# Tuning a minibinder against a PemK/MazF toxin

The target is a bacterial PemK/MazF family toxin from a type II toxin-antitoxin system.

Target sequence: MKDQFEVWRYDFGKDKGGEHPAILISHPDICARGKVVNVLFCTSQRQSRRPYPHEVLLNGADGMDWETFCDCSVLYAVKSAALFGKRGKVTLERRRAIRAQVRNLFRLMATD

Starting binder: MRDYEDYIVQGVSYSSMRANLLKIMKNSGDRIIARNLAKLFVDLMFEDVKDPEDREVIESVGREAFKAYLSS

Co-folded model of the target and the binder:
């Protein structure tokens, strides 16, 4: 049973660098019972750079081993059963930031 | 009250929001995920949108994008 904003591991494939933290973003009902869920891709910060506008900075309080950027610009659809190695759950403050970025995704990606 | 074509919510038109949400739904490739995206969209927009008329438009975006997804 999974919940929104839980941090799990997922193999995003070779073009995304393989295994990365994935954050459940689907509606809580879908996280709990869905065979397919949406997740956000996370990647470790290896450079002293600021997060891009669509990224949220996460740390150990959020279940990460080190400082990590959560990419809120793309909602990945993955099999729930392919998520493994639960790391924790994003803090309440970071959930607010992530929700705001996903809301902006819905508003700002209007194109052709 | 079915034509929100040029209606603006927080600087973004109804038609732009609907088209963008539909595009995100199509990229999901799954009818169940597409419906859940409509629900997520309304829930997240309601955090910023409080005006009842604006909220009606937001609900219509979610509903009509999903209807368009089912027709594609």

All structures and binding effects here are computed, not measured, and would need confirming by experiment.

## The binder's second helix and its neighbours

Judge the Asn36 to Leu variant: does binding drop? Prediction: yes, it drops. In the parent, meaning the best design so far, this second-helix asparagine rests against the target's Ile30. Leucine might seem a natural partner for isoleucine, but the variant has no reliable placement, suggesting that the polar amide matters.

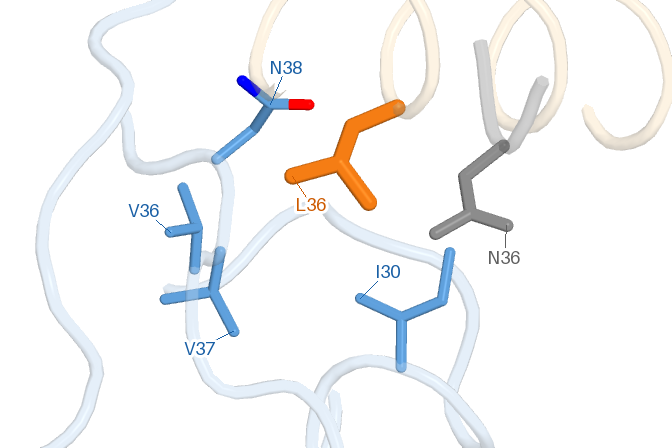
Asn36 to Leu near target Ile30, Val36 and Asn38, with the old side chain gray, the new one orange and target residues blue. These views use one predicted model apiece and draw its polar contacts as dashes; the text counts only contacts that most of the models share.

How is binding affected by Ile32 to Glu, Asp48 to Pro and Lys67 to Glu? Prediction: negatively. Binder positions 32 and 67 have no steady target contact, while the loop residue Asp48 forms salt bridges with the target's Arg103 and Arg107. Losing that charge could explain why no convincing complex emerges, though this variant cannot separate the substitutions.

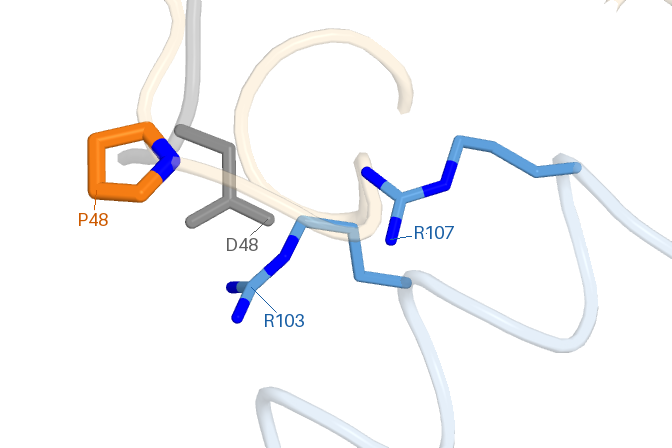
Asp48 to Pro, overlaid on the parent's pose beside target Arg103 and Arg107.

Would Leu44 to Tyr hurt the binder's grip? Prediction: yes, it would weaken binding. Leu44 lies against Arg99, Val102 and Arg103 on a target helix. With tyrosine the binding mode becomes uncertain, perhaps because the long, polar-tipped ring does not fit there.

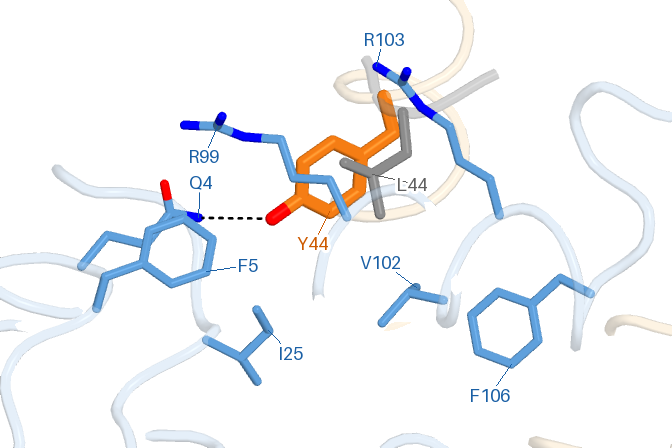
Leu44 to Tyr among target Arg99, Val102, Arg103 and Phe106.

Before Phe41 to Ser goes on an order sheet, does it hurt binding? Prediction: yes, binding suffers. The binder's Phe41 meets the target's Phe106. A small, polar serine probably cannot replace that aromatic surface, and the variant finds no clear position on the target.

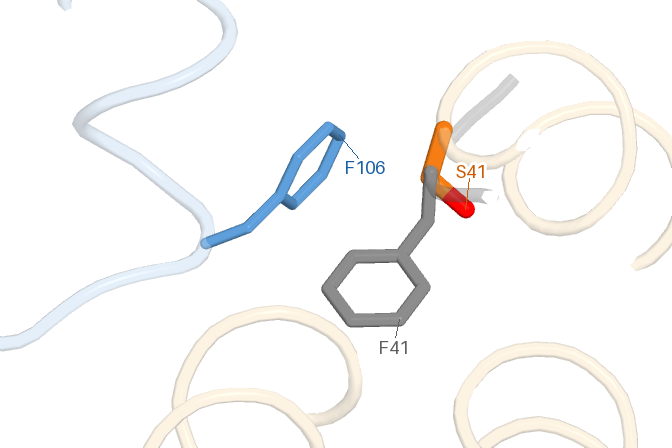
Phe41 to Ser beside target Phe106.

## The target's backbone and strands

Judge Asn20 to Phe: does binding fall? Prediction: yes, it falls. From the binder's first helix, Asn20 hydrogen-bonds to the backbone of target Leu105 and Phe106 and touches Met109 and Ala110. A phenyl ring cannot make those bonds, which may be why the modelled complex is unreliable.

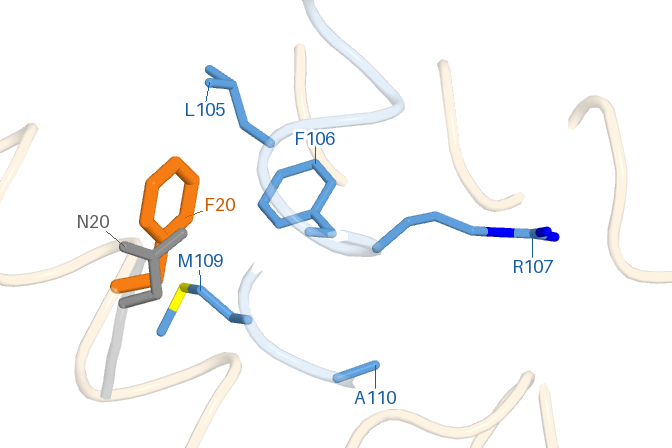
Asn20 to Phe near target Leu105, Phe106, Met109 and Ala110.

How does Ile33 to Val affect binding? Prediction: positively. On the second helix, Ile33 contacts the target's Val36 and Val37, whereas valine meets Val36 and Ala77. Staying branched and hydrophobic while shedding a carbon may let it settle better against these strands. This variant becomes the parent.

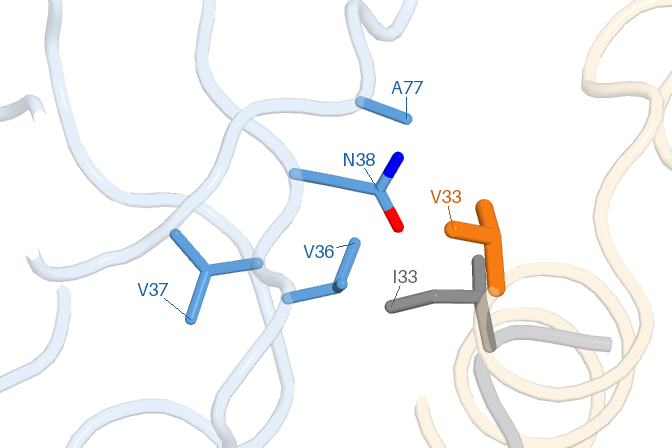
Ile33 to Val against target Val36, Val37 and Ala77.

Would Val33 to Ile with Lys39 to His loosen the grip? Prediction: yes, severely. The parent's Val33 touches target Val36 and Ala77, while its Lys39 lies along target His27 and pairs with Asp29. The variant has no dependable docking. It undoes the previous gain, and a shorter, mostly neutral histidine probably sacrifices the salt bridge too.

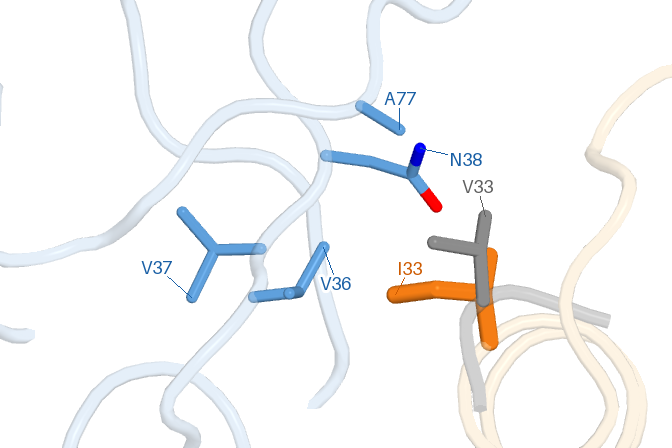
Val33 to Ile near target Val36, Val37 and Ala77.

## Around the target's arginines and His27

Before ordering Leu44 to Ile, should we expect weaker binding? Prediction: no, it is essentially neutral. Isoleucine keeps contact with target Arg99, Val102 and Arg103 but loses Phe106. Elsewhere, packing against target Leu105 and Val36 disappears, as does the salt bridge from binder Asp48 to Arg107. An aliphatic side chain of the same size seems tolerable despite these losses. The parent keeps leucine.

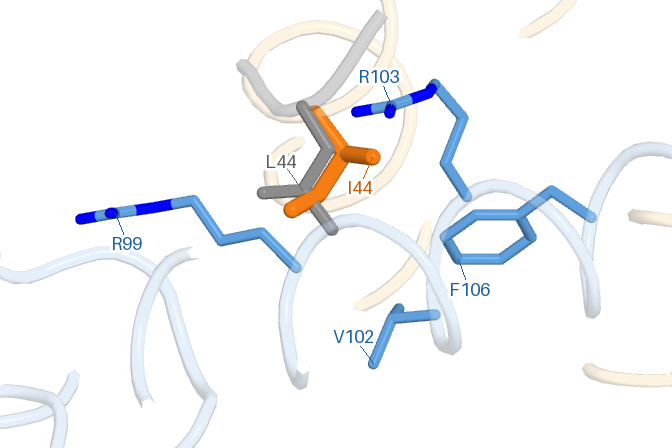
Leu44 to Ile beside target Arg99, Val102, Arg103 and Phe106.

Judge Gln10 to Gly, Ile32 to Glu and Phe46 to Lys together: does binding drop? Prediction: no, it climbs. Glycine removes a hydrogen bond from a binder loop to target Arg107. On the second helix, Glu32 now grazes target Lys35 and Val36, and position 46 still has no steady partner. Binder Met45 gains packing against target Arg103 as Asp48 loses it. These contacts do not readily explain the gain, but all three substitutions carry forward.

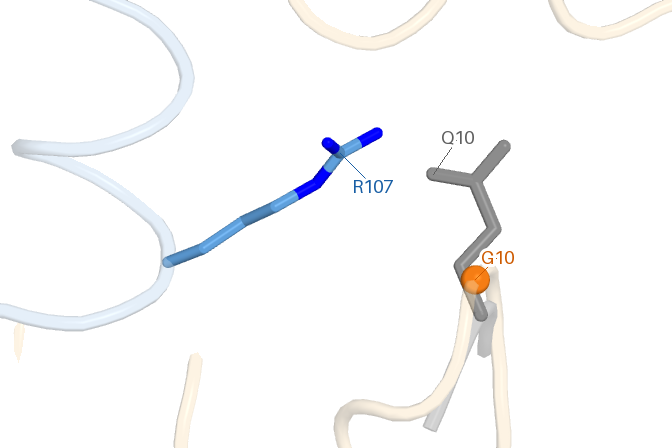
Gln10 to Gly beside target Arg107.

How is binding affected by Met17 to Leu plus Asp43 to Leu? Prediction: positively. On the first helix, Leu17 reaches target Arg107, where methionine had no lasting contact. On the second, Leu43 touches target His27 as aspartate did. Both leucines may offer better nonpolar packing, against arginine's carbon chain and histidine's ring, although neither can be credited alone. Binder Lys39 loses its salt bridge to Asp29, yet this is the new parent.

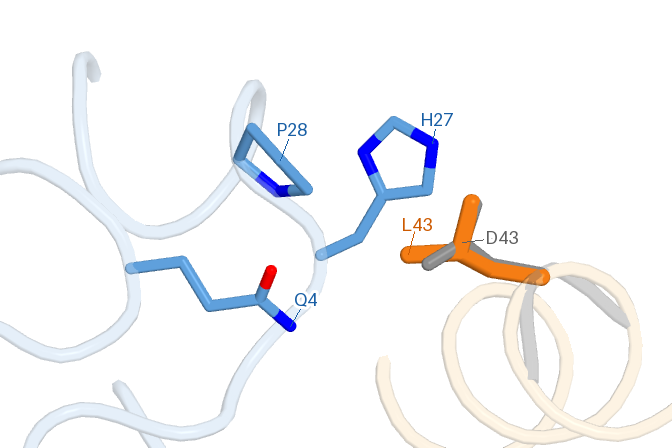
Asp43 to Leu near target Gln4, His27 and Pro28.

Would Ile24 to Met, Ser28 to Ala and Asp48 to Pro hurt the grip? Prediction: yes, they would weaken it greatly. In the parent, Ile24 touches target Phe106, Ser28 has no steady partner, and Asp48 pairs with target Arg103. No trustworthy arrangement emerges for the variant. Proline is again a suspect, though the first-helix changes may contribute.

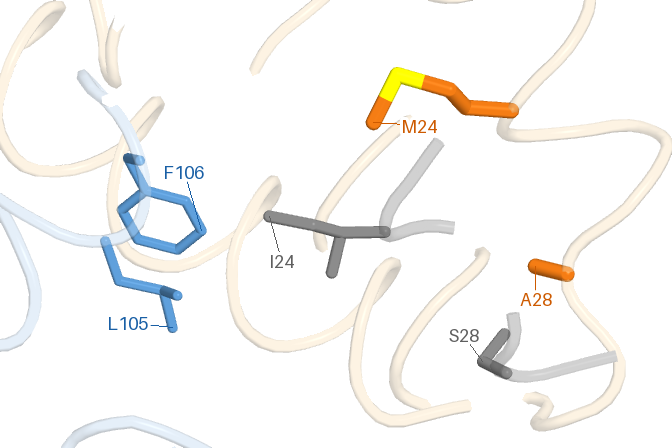
Ile24 to Met and Ser28 to Ala, overlaid on the parent's pose near target Leu105 and Phe106.

Before Leu17 to Asp, Leu43 to Trp and Met45 to Trp go out for synthesis, do they hurt binding? Prediction: yes, badly. Asp17 forms a salt bridge with target Arg107, Trp43 spreads from His27 to Gln4 and Pro28, and Trp45 keeps methionine's partners, Arg103, Phe106 and Arg107. However, binder Asn20 loses its backbone hydrogen bonds and Val12 leaves Arg107. The new side chains may shift the binder away from more valuable interactions.

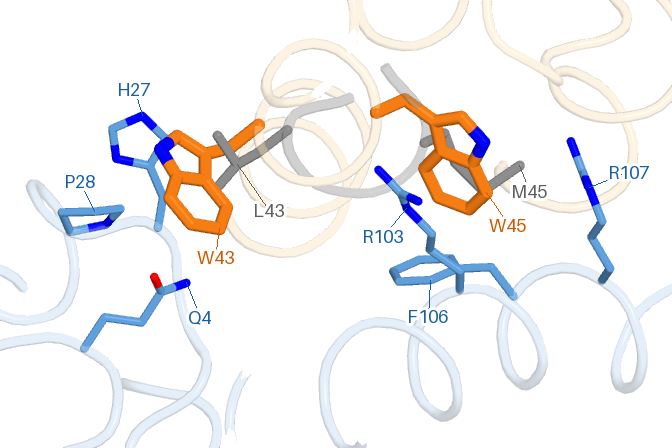
Leu43 to Trp and Met45 to Trp near target His27, Arg103, Phe106 and Arg107.

Judge Ile24 to Val with Lys39 to His: does binding drop? Prediction: yes, steeply. Val24 retains target Phe106 and adds Met109, while His39 keeps target His27 but loses Ile30. Binder Asn20 also trades its backbone bond to Leu105 for one to Arg107. Both His39 variants fare poorly, hinting that lysine's reach matters, but neither isolates it.

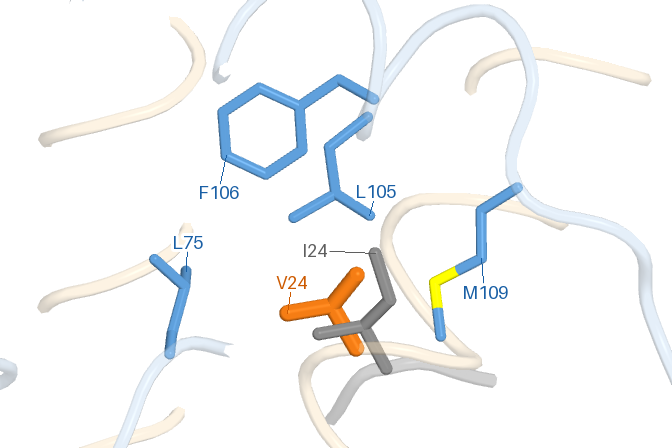
Ile24 to Val near target Leu75, Leu105, Phe106 and Met109.

## The binder's third helix and the loop before it

Is binding affected by Lys67 to Glu alone? Prediction: not really. Neither side chain makes steady target contact from the third helix, which probably explains why reversing the charge matters so little. Lys67 stays.

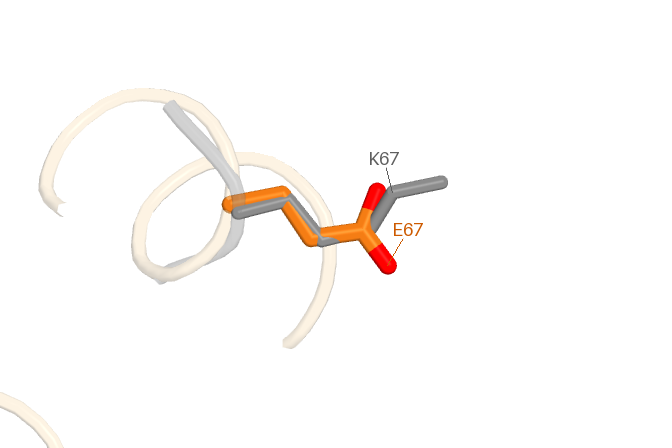
Lys67 to Glu, with no target residue close enough to draw.

Would Asp48 to Pro by itself hurt the grip? Prediction: yes, drastically. Proline cannot reproduce aspartate's salt bridge with target Arg103, and the binder no longer docks convincingly. This substitution is therefore damaging enough alone, whether through lost charge, a constrained loop backbone or both.

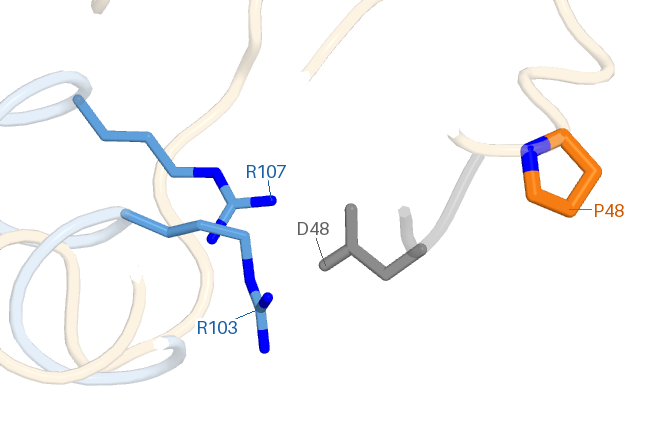
Asp48 to Pro, superimposed on the parent's pose near target Arg103 and Arg107.

## Along the target from Arg99 to Ala110

Before we order Leu17 to Gly, Leu21 to Phe and Glu47 to Leu, does the combination hurt binding? Prediction: yes, it suffers heavily. The parent's Leu17 and Leu21 contact target Arg107 and Phe106 respectively, and its Glu47 forms salt bridges with Arg99 and Arg103. The variant's placement is unresolved. A helix loosened by glycine, crowding by phenylalanine and the missing charge are all plausible causes.

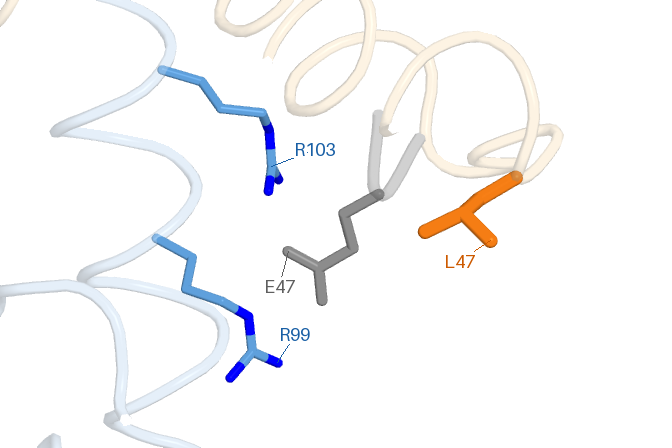
Glu47 to Leu, overlaid on the parent's pose beside target Arg99 and Arg103.

Judge Leu44 to Ile with Asp48 to Pro: does binding fall? Prediction: yes, sharply. The parent's Leu44 sits against target Arg99 and Val102, with Asp48 engaging Arg103, but the variant yields no credible complex. Since isoleucine is about neutral in an earlier parent and proline is harmful alone, proline is the likely cause.

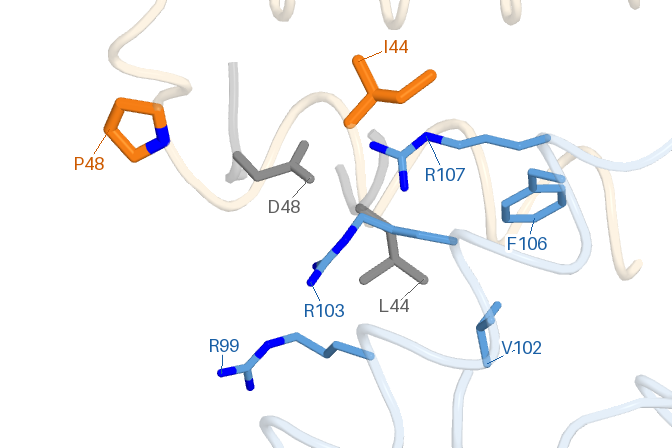
Leu44 to Ile and Asp48 to Pro, overlaid on the parent's pose near target Arg99, Val102 and Arg103.

How does Val12 to Trp affect binding? Prediction: very negatively. Both side chains lean on target Arg107 from a binder loop, so the contacts do not explain the loss. The large indole may simply be hard for this loop to accommodate.

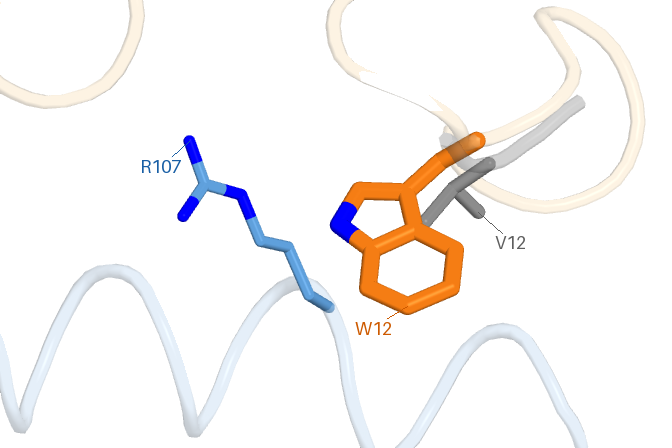
Val12 to Trp beside target Arg107.

Would Leu17 to Gln, Ile24 to Trp and Leu43 to Ser weaken the grip? Prediction: yes, by a wide margin. Gln17 leaves target Arg107 and only skims Ala110, while Ser43 scarcely reaches His27. Trp24 exchanges target Phe106 for Leu75, Leu105 and Met109. Binder Val12 moves from Arg107 to Ala110, and Asn20 again loses its backbone bonds, suggesting a displaced first helix.

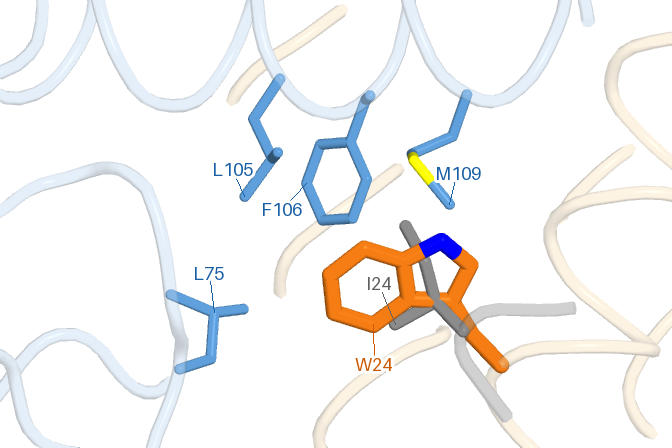
Ile24 to Trp among target Leu75, Leu105, Phe106 and Met109.

## The whole interface

The best design combines Gln10 to Gly, Met17 to Leu, Ile32 to Glu, Ile33 to Val, Asp43 to Leu and Phe46 to Lys. It is predicted to bind far better than the starting binder, with a confidently modelled interface.

Final binder: MRDYEDYIVGGVSYSSLRANLLKIMKNSGDREVARNLAKLFVLLMKEDVKDPEDREVIESVGREAFKAYLSS

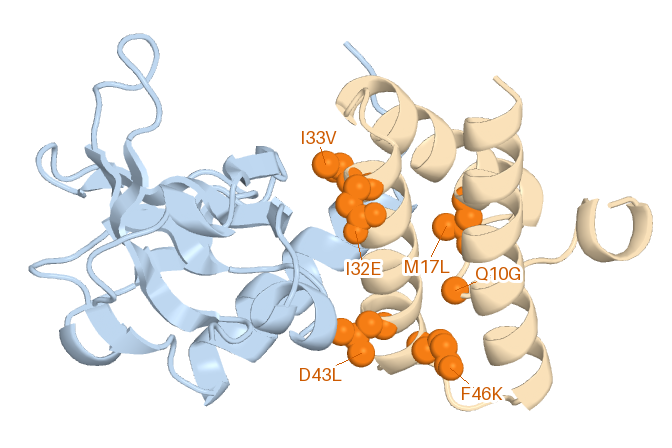
The final complex, with the target pale blue, the binder pale orange and side chains that differ from the start as orange spheres.

The predictions favor a hydrophobic cluster around the target's Phe106, supplied by binder Leu21, Ile24, Leu40, Phe41 and Met45. Around it, they favor modest aliphatic side chains on the binder: Val12 and Leu17 against target Arg107, Val33 against Ala77, Leu43 against His27, and leucine or isoleucine at 44 against Arg99 and Val102.

They also favor precisely placed polar groups. Binder Asn20 bonds to the target backbone at Leu105 and Phe106, and Asn36 does so at Val36. The binder's acidic Glu47 and Asp48 complement target Arg99 and Arg103, while its long Lys39 spans target His27 and Ile30.

The clearest things to avoid in the binder are proline at 48, tryptophan at 12, tyrosine at 44, serine at 41 and hydrophobic replacements for either asparagine. Histidine at 39 and tryptophan at 24, 43 or 45 are suspect, though seen only in combinations. Overall, the predictions favor preserving the backbone hydrogen bonds and the salt bridges to target Arg103 over reaching more of the target with bulkier side chains.